# Side-chain replacements in a minibinder for a winged helix-turn-helix protein

The target is a winged helix-turn-helix domain-containing protein from Halobacteriales, and the sequence used may represent just one domain of it.

Target sequence: MSERQPAEWMCNLDERIMELLKREGWATARHIERTMRMNASKGRSYERLRMLTYAGLVAPIFEDSTMYELTREGQMYLAGELDAQHQPRPNPQAV

Starting design, a 94-residue minibinder: MSERERKVARAERYVELLRIANRFRGVILSEEQVEEIRRKLREIIVEPGSKEEKMERYEEVRAIIEEAIAKAEPSESHALEDALEELERVVEKQ

The two are predicted to dock like this:
Amino acid sequence: MSERQPAEWMCNLDERIMELLKREGWATARHIERTMRMNASKGRSYERLRMLTYAGLVAPIFEDSTMYELTREGQMYLAGELDAQHQPRPNPQAV
Amino acid sequence: MSERERKVARAERYVELLRIANRFRGVILSEEQVEEIRRKLREIIVEPGSKEEKMERYEEVRAIIEEAIAKAEPSESHALEDALEELERVVEKQ
Repeated sequence: MSERQPAEWMCNLDERIMELLKREGWATARHIERTMRMNASKGRSYERLRMLTYAGLVAPIFEDSTMYELTREGQMYLAGELDAQHQPRPNPQAV
Repeated sequence: MSERERKVARAERYVELLRIANRFRGVILSEEQVEEIRRKLREIIVEPGSKEEKMERYEEVRAIIEEAIAKAEPSESHALEDALEELERVVEKQ
């Protein structure tokens, strides 16, 4: 039960973002760009945050915030307690 | 949820952001400072008041955070700088 259960649409940056949120409480796309050592431009990080939000794994801290936090589901995902395939499937075209 | 309830929730989420930063990032704001920010944010966002009064309260909140940034270690200053930028967004629609 220690292994994560990712959905097919998820990428490595998604994992790193959620780990950052667990470690630091909240983050913006700019903060992710500033702190990540991988291909994590502000634009790409924002796209991933939006996809994770649609799947219910992260959420903005209030309606129009640029700061995101892990949801309970996101915490469960990182702990290997949630199958991300059972979360809403993001559609980049619709978001 | 009523408009007043939405405004209260918005102010409280910002305060929670500050408390989370204190817990996880080493941001140094005392409980007294956090409560002062809460009170002033409610005056800006929730309570009726003149634009001038709200601007004064806003500048007072900024000053508390800016003073903390000036004293902070670099890792703490990131969190406070992000919180300061978000402050503008949290009050923008009021």

The target site includes helical residues E24, R30, H31 and R34, strand residue E69, and loop residues G25, W26, T28 and I61 through M67. The binder faces it mainly with helices 1 and 4. All structures and binding outcomes here are computed predictions, not measurements.

Each variant is built from and compared with the reference, the best design so far. Replacements are carried forward only when the variant becomes the new reference.

## R25Q

Binder R25, in helix 1, forms a salt bridge with target E24, lies against W26 and hydrogen-bonds to the backbone of both. With glutamine here, computed binding goes down, and the variant has no reliable placement. Glutamine is shorter and neutral, so it probably cannot sustain arginine's interactions.

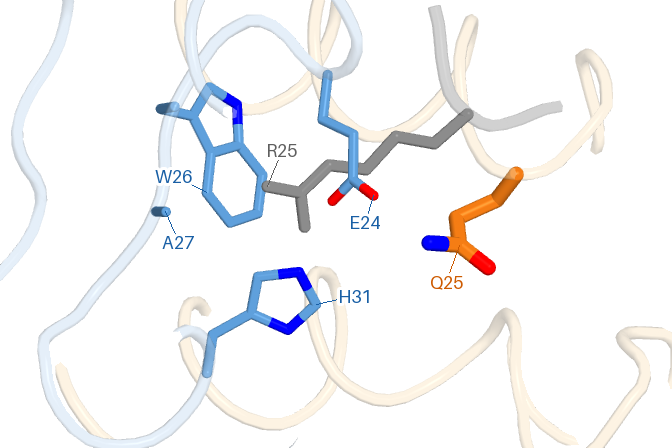
R25Q overlaid on the reference pose near target E24, W26 and H31, with the old side chain gray, the new one orange and target residues blue. Each close-up shows one of several predicted models, with close polar atoms joined by dashes; the discussion ignores those that don't recur across predictions.

## E86Q

In helix 4, binder E86 rests against target F62, S65 and M67 and hydrogen-bonds to S65 and T66. The modelled interface deteriorates on replacement with glutamine, leaving the binding geometry uncertain. The two side chains are similar in size, which suggests that the loop prefers the carboxylate as a hydrogen-bond acceptor.

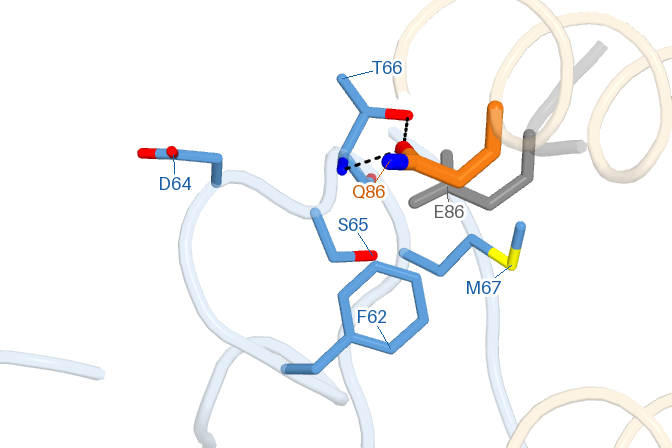
E86Q beside target F62, S65, T66 and M67.

## F24W

Binder F24, in helix 1, lies against target E24. Tryptophan leaves computed binding essentially unchanged. The variant's pose is uncertain, so its contacts cannot be interpreted, but a larger aromatic ring offers no evident advantage.

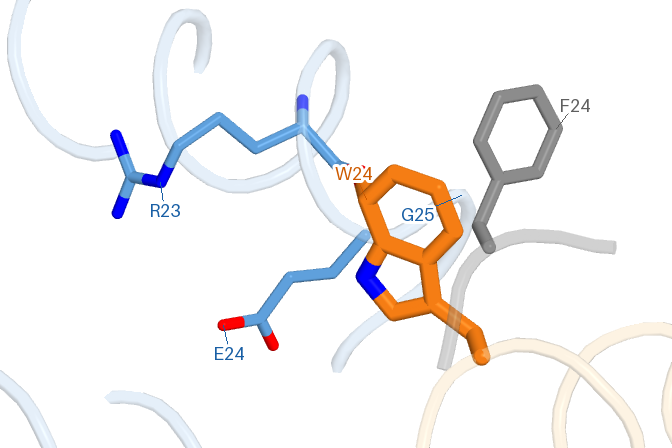
F24W near target R23, E24 and G25.

## E85D

Binder E85, in helix 4, forms a salt bridge with target R30. When it is shortened to aspartate, computed binding goes up, and this variant becomes the reference. D85 makes no persistent target contact. Binder R10 also loses its salt bridge to target D64, and binder R13 its hydrogen bond to the I61 backbone. These losses do not explain the gain.

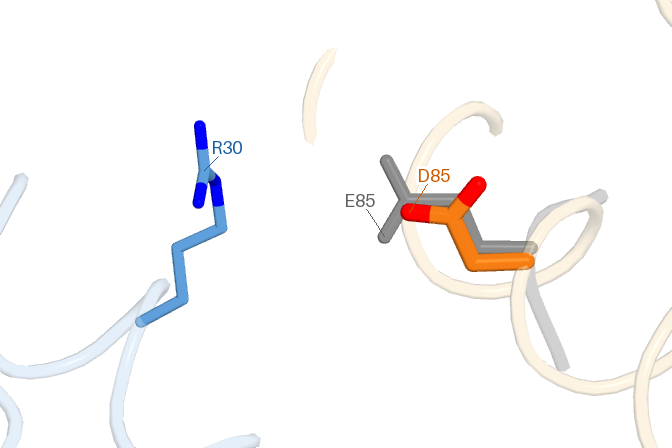
E85D and target R30.

## V27G

V27 sits in a binder loop and has no lasting contact with the target. Glycine makes the modelled interface deteriorate sharply, and no dependable pose emerges. The effect may be indirect: glycine removes a hydrophobic side chain and frees the backbone, which could loosen the binder's fold.

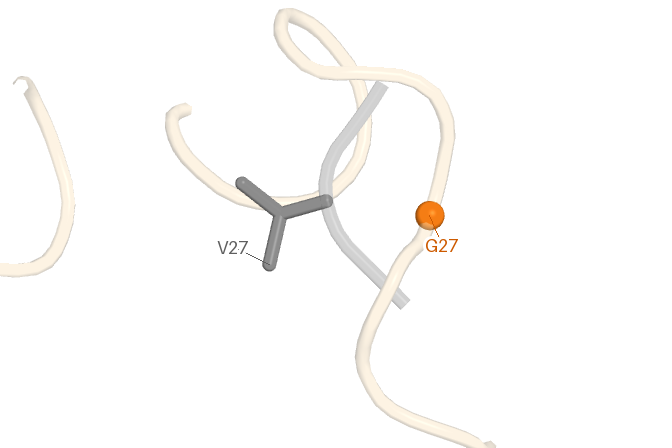
V27G overlaid on the reference pose, with no target residue close enough to draw.

## F24R

In the current reference, binder F24 only grazes target R23. The modelled interface improves with arginine, giving a new reference. R24 hydrogen-bonds to the backbone of target K22 and lies against target E24. Elsewhere, binder R10 regains its bridge to D64 and Y14 meets M67, while binder D82 and V90 lose contact with W26 and F62, respectively. A long, positive hydrogen-bond donor plausibly suits this patch of backbone carbonyls and glutamate better than a ring.

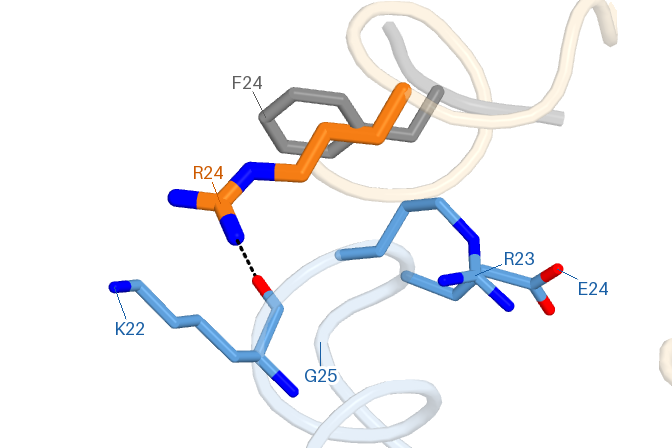
F24R beside target K22, R23, E24 and G25.

## L17A, V34I and S77D

Binder L17, in helix 1, touches target W26, I61 and M67 and makes a backbone hydrogen bond with W26. Binder V34, in helix 2, and S77, in a loop, have no persistent target contacts. With alanine, isoleucine and aspartate at these respective positions, computed binding goes up, and all three replacements enter the reference.

A17 keeps the hydrogen bond and the contact with W26, while I34 and D77 make no lasting contacts. Binder R24 trades its bond to K22 for a salt bridge and backbone hydrogen bond with target E24. Binder R13 regains the I61 backbone, though the R10 bridge and Y14 contact disappear. A smaller residue at 17 may let the helix settle better, but this variant alone cannot apportion the credit.

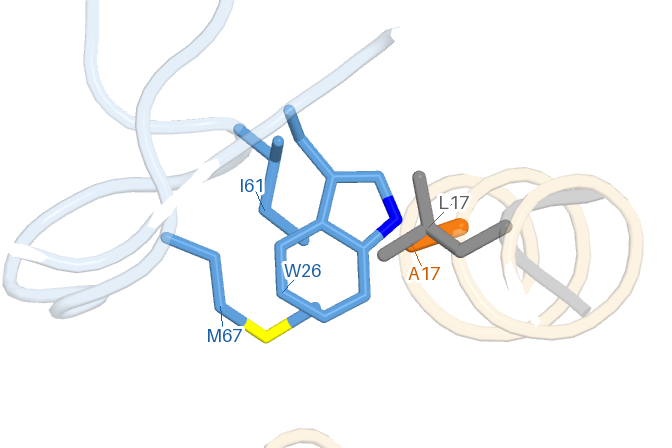
L17A beside target W26, I61 and M67.

## D82K

Binder D82, in helix 4, touches target W26 and forms a salt bridge with R34. Reversing the charge sends computed binding far down. K82 still touches W26, but now sits close to the positive target residues R30 and R34, and neighboring binder H78 loses contact with R34. Repulsion in place of attraction is the likely cause.

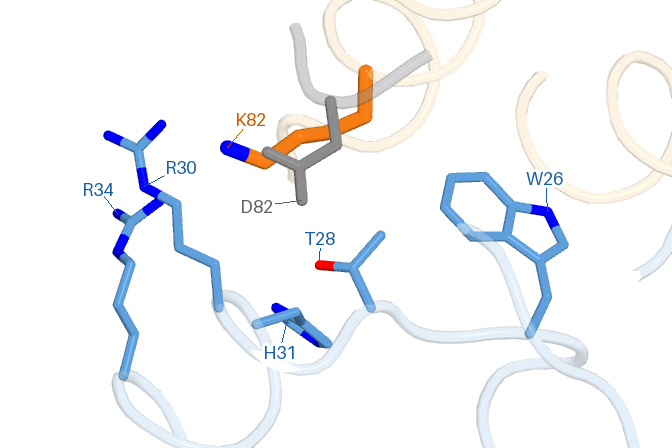
D82K among target W26, R30, H31 and R34.

## A17G

Binder A17 lies against target W26 and shares a backbone hydrogen bond with it. The modelled interface deteriorates with glycine. The hydrogen bond survives, but the nonpolar contact is gone. Alanine's methyl group probably fills useful space, and glycine is also less favorable in a helix.

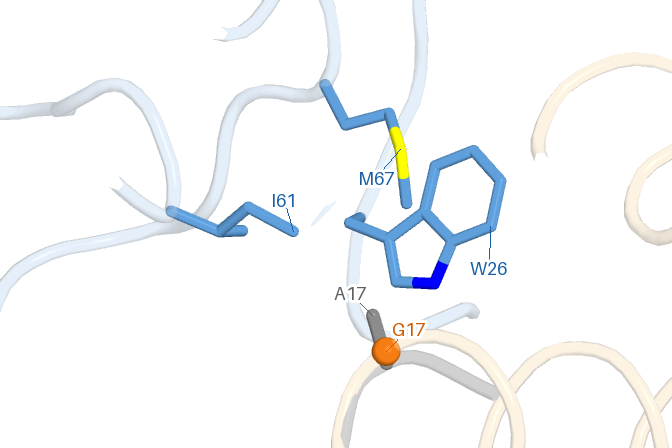
A17G near target W26, I61 and M67.

## A17L

Here binder A17, with its methyl group against target W26, returns to leucine while I34 and D77 stay. Computed binding goes down steeply, and the binder cannot be placed with confidence. This supports a contribution from L17A to the earlier combined gain. Taken with the glycine result, it suggests a space that suits a methyl group and is crowded by more.

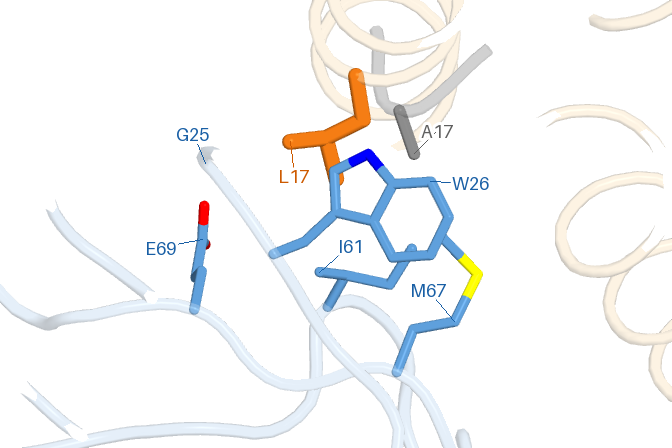
A17L near target W26, I61, M67 and E69.

## R89E

Binder R89, in helix 4, rests against target T66. Glutamate makes computed binding go down. E89 has no sustained target contact, and binder D82 and A83 lose touch with W26. The shorter side chain may fail to reach T66, and its negative charge may be unwelcome near target D64.

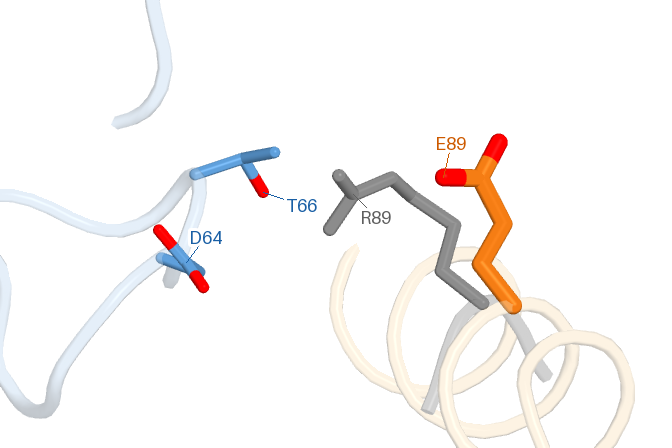
R89E near target D64 and T66.

## A79L

Binder A79, in helix 4, sits against target W26. With leucine, the modelled interface deteriorates greatly. L79 touches both W26 and H31, but binder R24 loses its hydrogen bonds to the backbone of target E24 and W26. The added bulk appears to disturb a neighboring polar network worth more than the new contact.

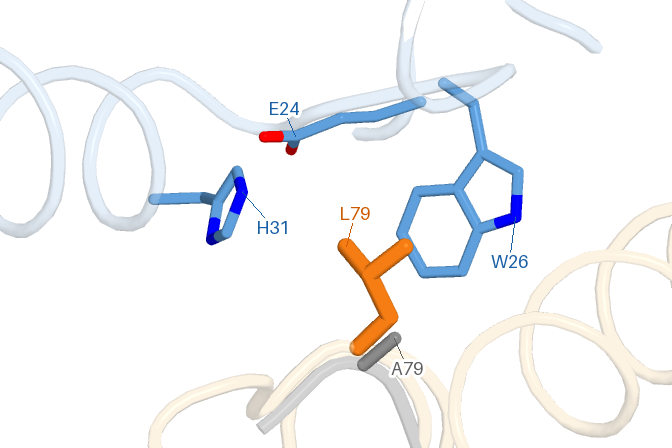
A79L beside target E24, W26 and H31.

## E86P

Binder E86 lies along target F62, S65 and M67, hydrogen-bonding to S65 and T66, including the T66 backbone. Proline brings a large drop in computed binding, with no trustworthy pose. Like glutamine, it removes the carboxylate, and it probably distorts helix 4 as well.

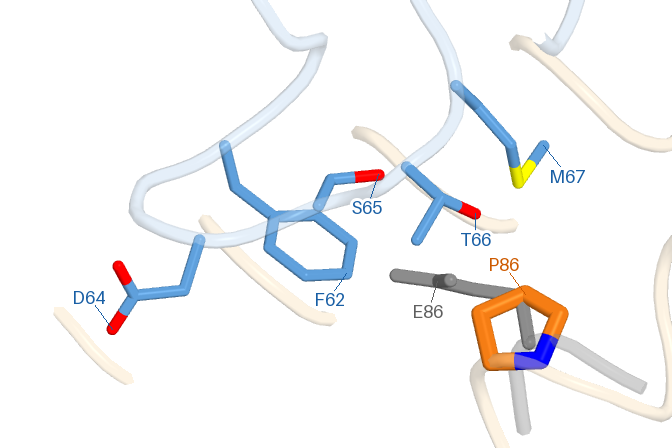
E86P overlaid on the reference pose beside target F62, S65, T66 and M67.

## A83M

Binder A83, in helix 4, also touches target W26. Computed binding holds about level with methionine, so the reference stands. M83 reaches M67 as well as W26, but binder D82, E86 and R89 lose contact with W26, F62 and T66, respectively. The gains and losses may cancel.

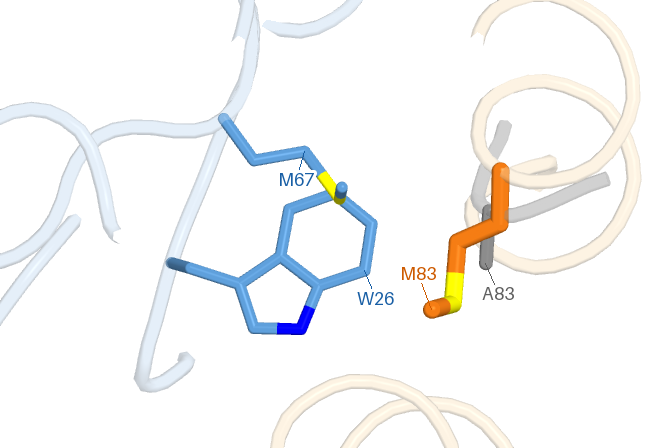
A83M beside target W26 and M67.

## A83F

Binder A83, still against target W26, is now replaced by phenylalanine. The modelled interface improves, and the variant becomes the reference. F83 itself only brushes W26. In helix 1, binder R6 gains contact with target F62 and Y14 with I61, while binder E86 and V90 leave F62. The rigid ring may shift how the helices sit in a way flexible methionine does not, although its own contacts do not explain the improvement.

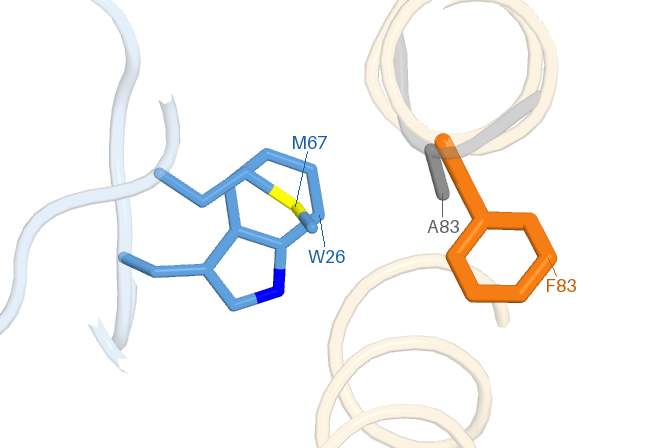
A83F near target W26 and M67.

## R24Q

Binder R24 now lies against target E24, forms a salt bridge with it, and hydrogen-bonds to H31 and the backbone of E24 and W26. On replacement with glutamine, computed binding goes down sharply and the pose becomes uncertain. Glutamine can donate hydrogen bonds, but probably lacks the reach and charge this network needs.

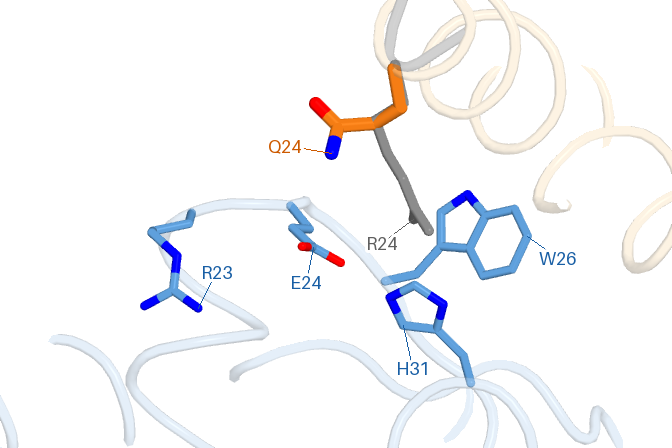
R24Q overlaid on the reference pose near target E24, W26 and H31.

## R24F

This replacement exchanges binder R24, with its bonds to target E24, W26 and H31, for the original phenylalanine. The modelled interface deteriorates severely, and no reliable placement is found. The ring cannot supply those polar bonds. Earlier references accommodated it, so the design seems to have grown dependent on arginine here.

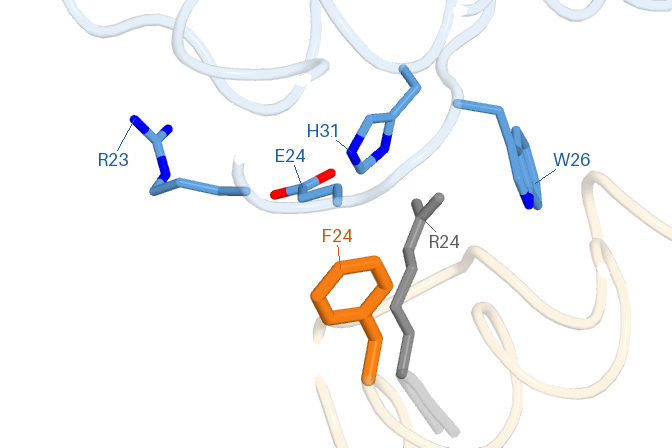
R24F near target R23, E24, W26 and H31.

## The resulting design

The best design carries L17A, F24R, V34I, S77D, A83F and E85D. Its computed binding is far above that of the start, and its interface is predicted with confidence.

Final sequence: MSERERKVARAERYVEALRIANRRRGVILSEEQIEEIRRKLREIIVEPGSKEEKMERYEEVRAIIEEAIAKAEPSEDHALEDFLDELERVVEKQ

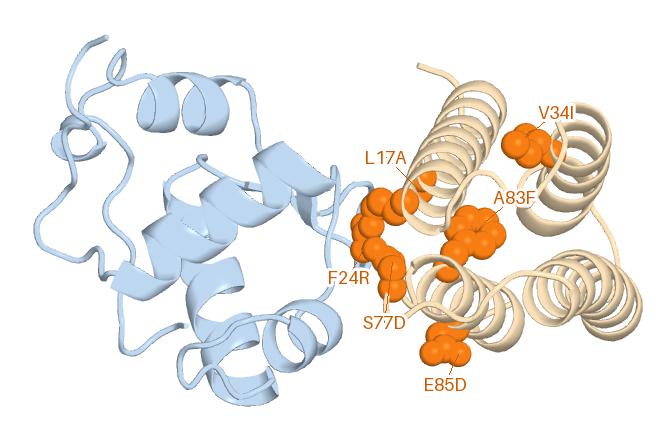
The final complex, with the target pale blue, the binder pale orange and side chains that differ from the start shown as orange spheres.

## What the predictions favor

Target W26 is the center of the modelled interface, touched by binder A17, I20, A79 and D82. The predictions favor alanine at 17 over both glycine and leucine, and alanine at 79 over leucine. Position 83 tolerates more bulk and does best with phenylalanine, for unclear reasons.

Around this center, the predictions favor matched polar groups: arginine at binder 24 for target E24 and the nearby backbone, aspartate at 82 for target R34, glutamate at 86 for S65 and T66, and arginine at 89 beside T66. Helix 1 completes the interface, with binder R6 and R10 against target F62, Y14 against I61 and M67, and R13 paired with E69, although these positions were not varied.

The replacements to avoid are charge reversals at binder 82 and 89, glutamine at 24, 25 or 86, a return to phenylalanine at 24, proline at 86 and glycine at 27. Extra contacts are not enough by themselves: the predictions favor side chains that fit around W26 while preserving the surrounding polar bonds.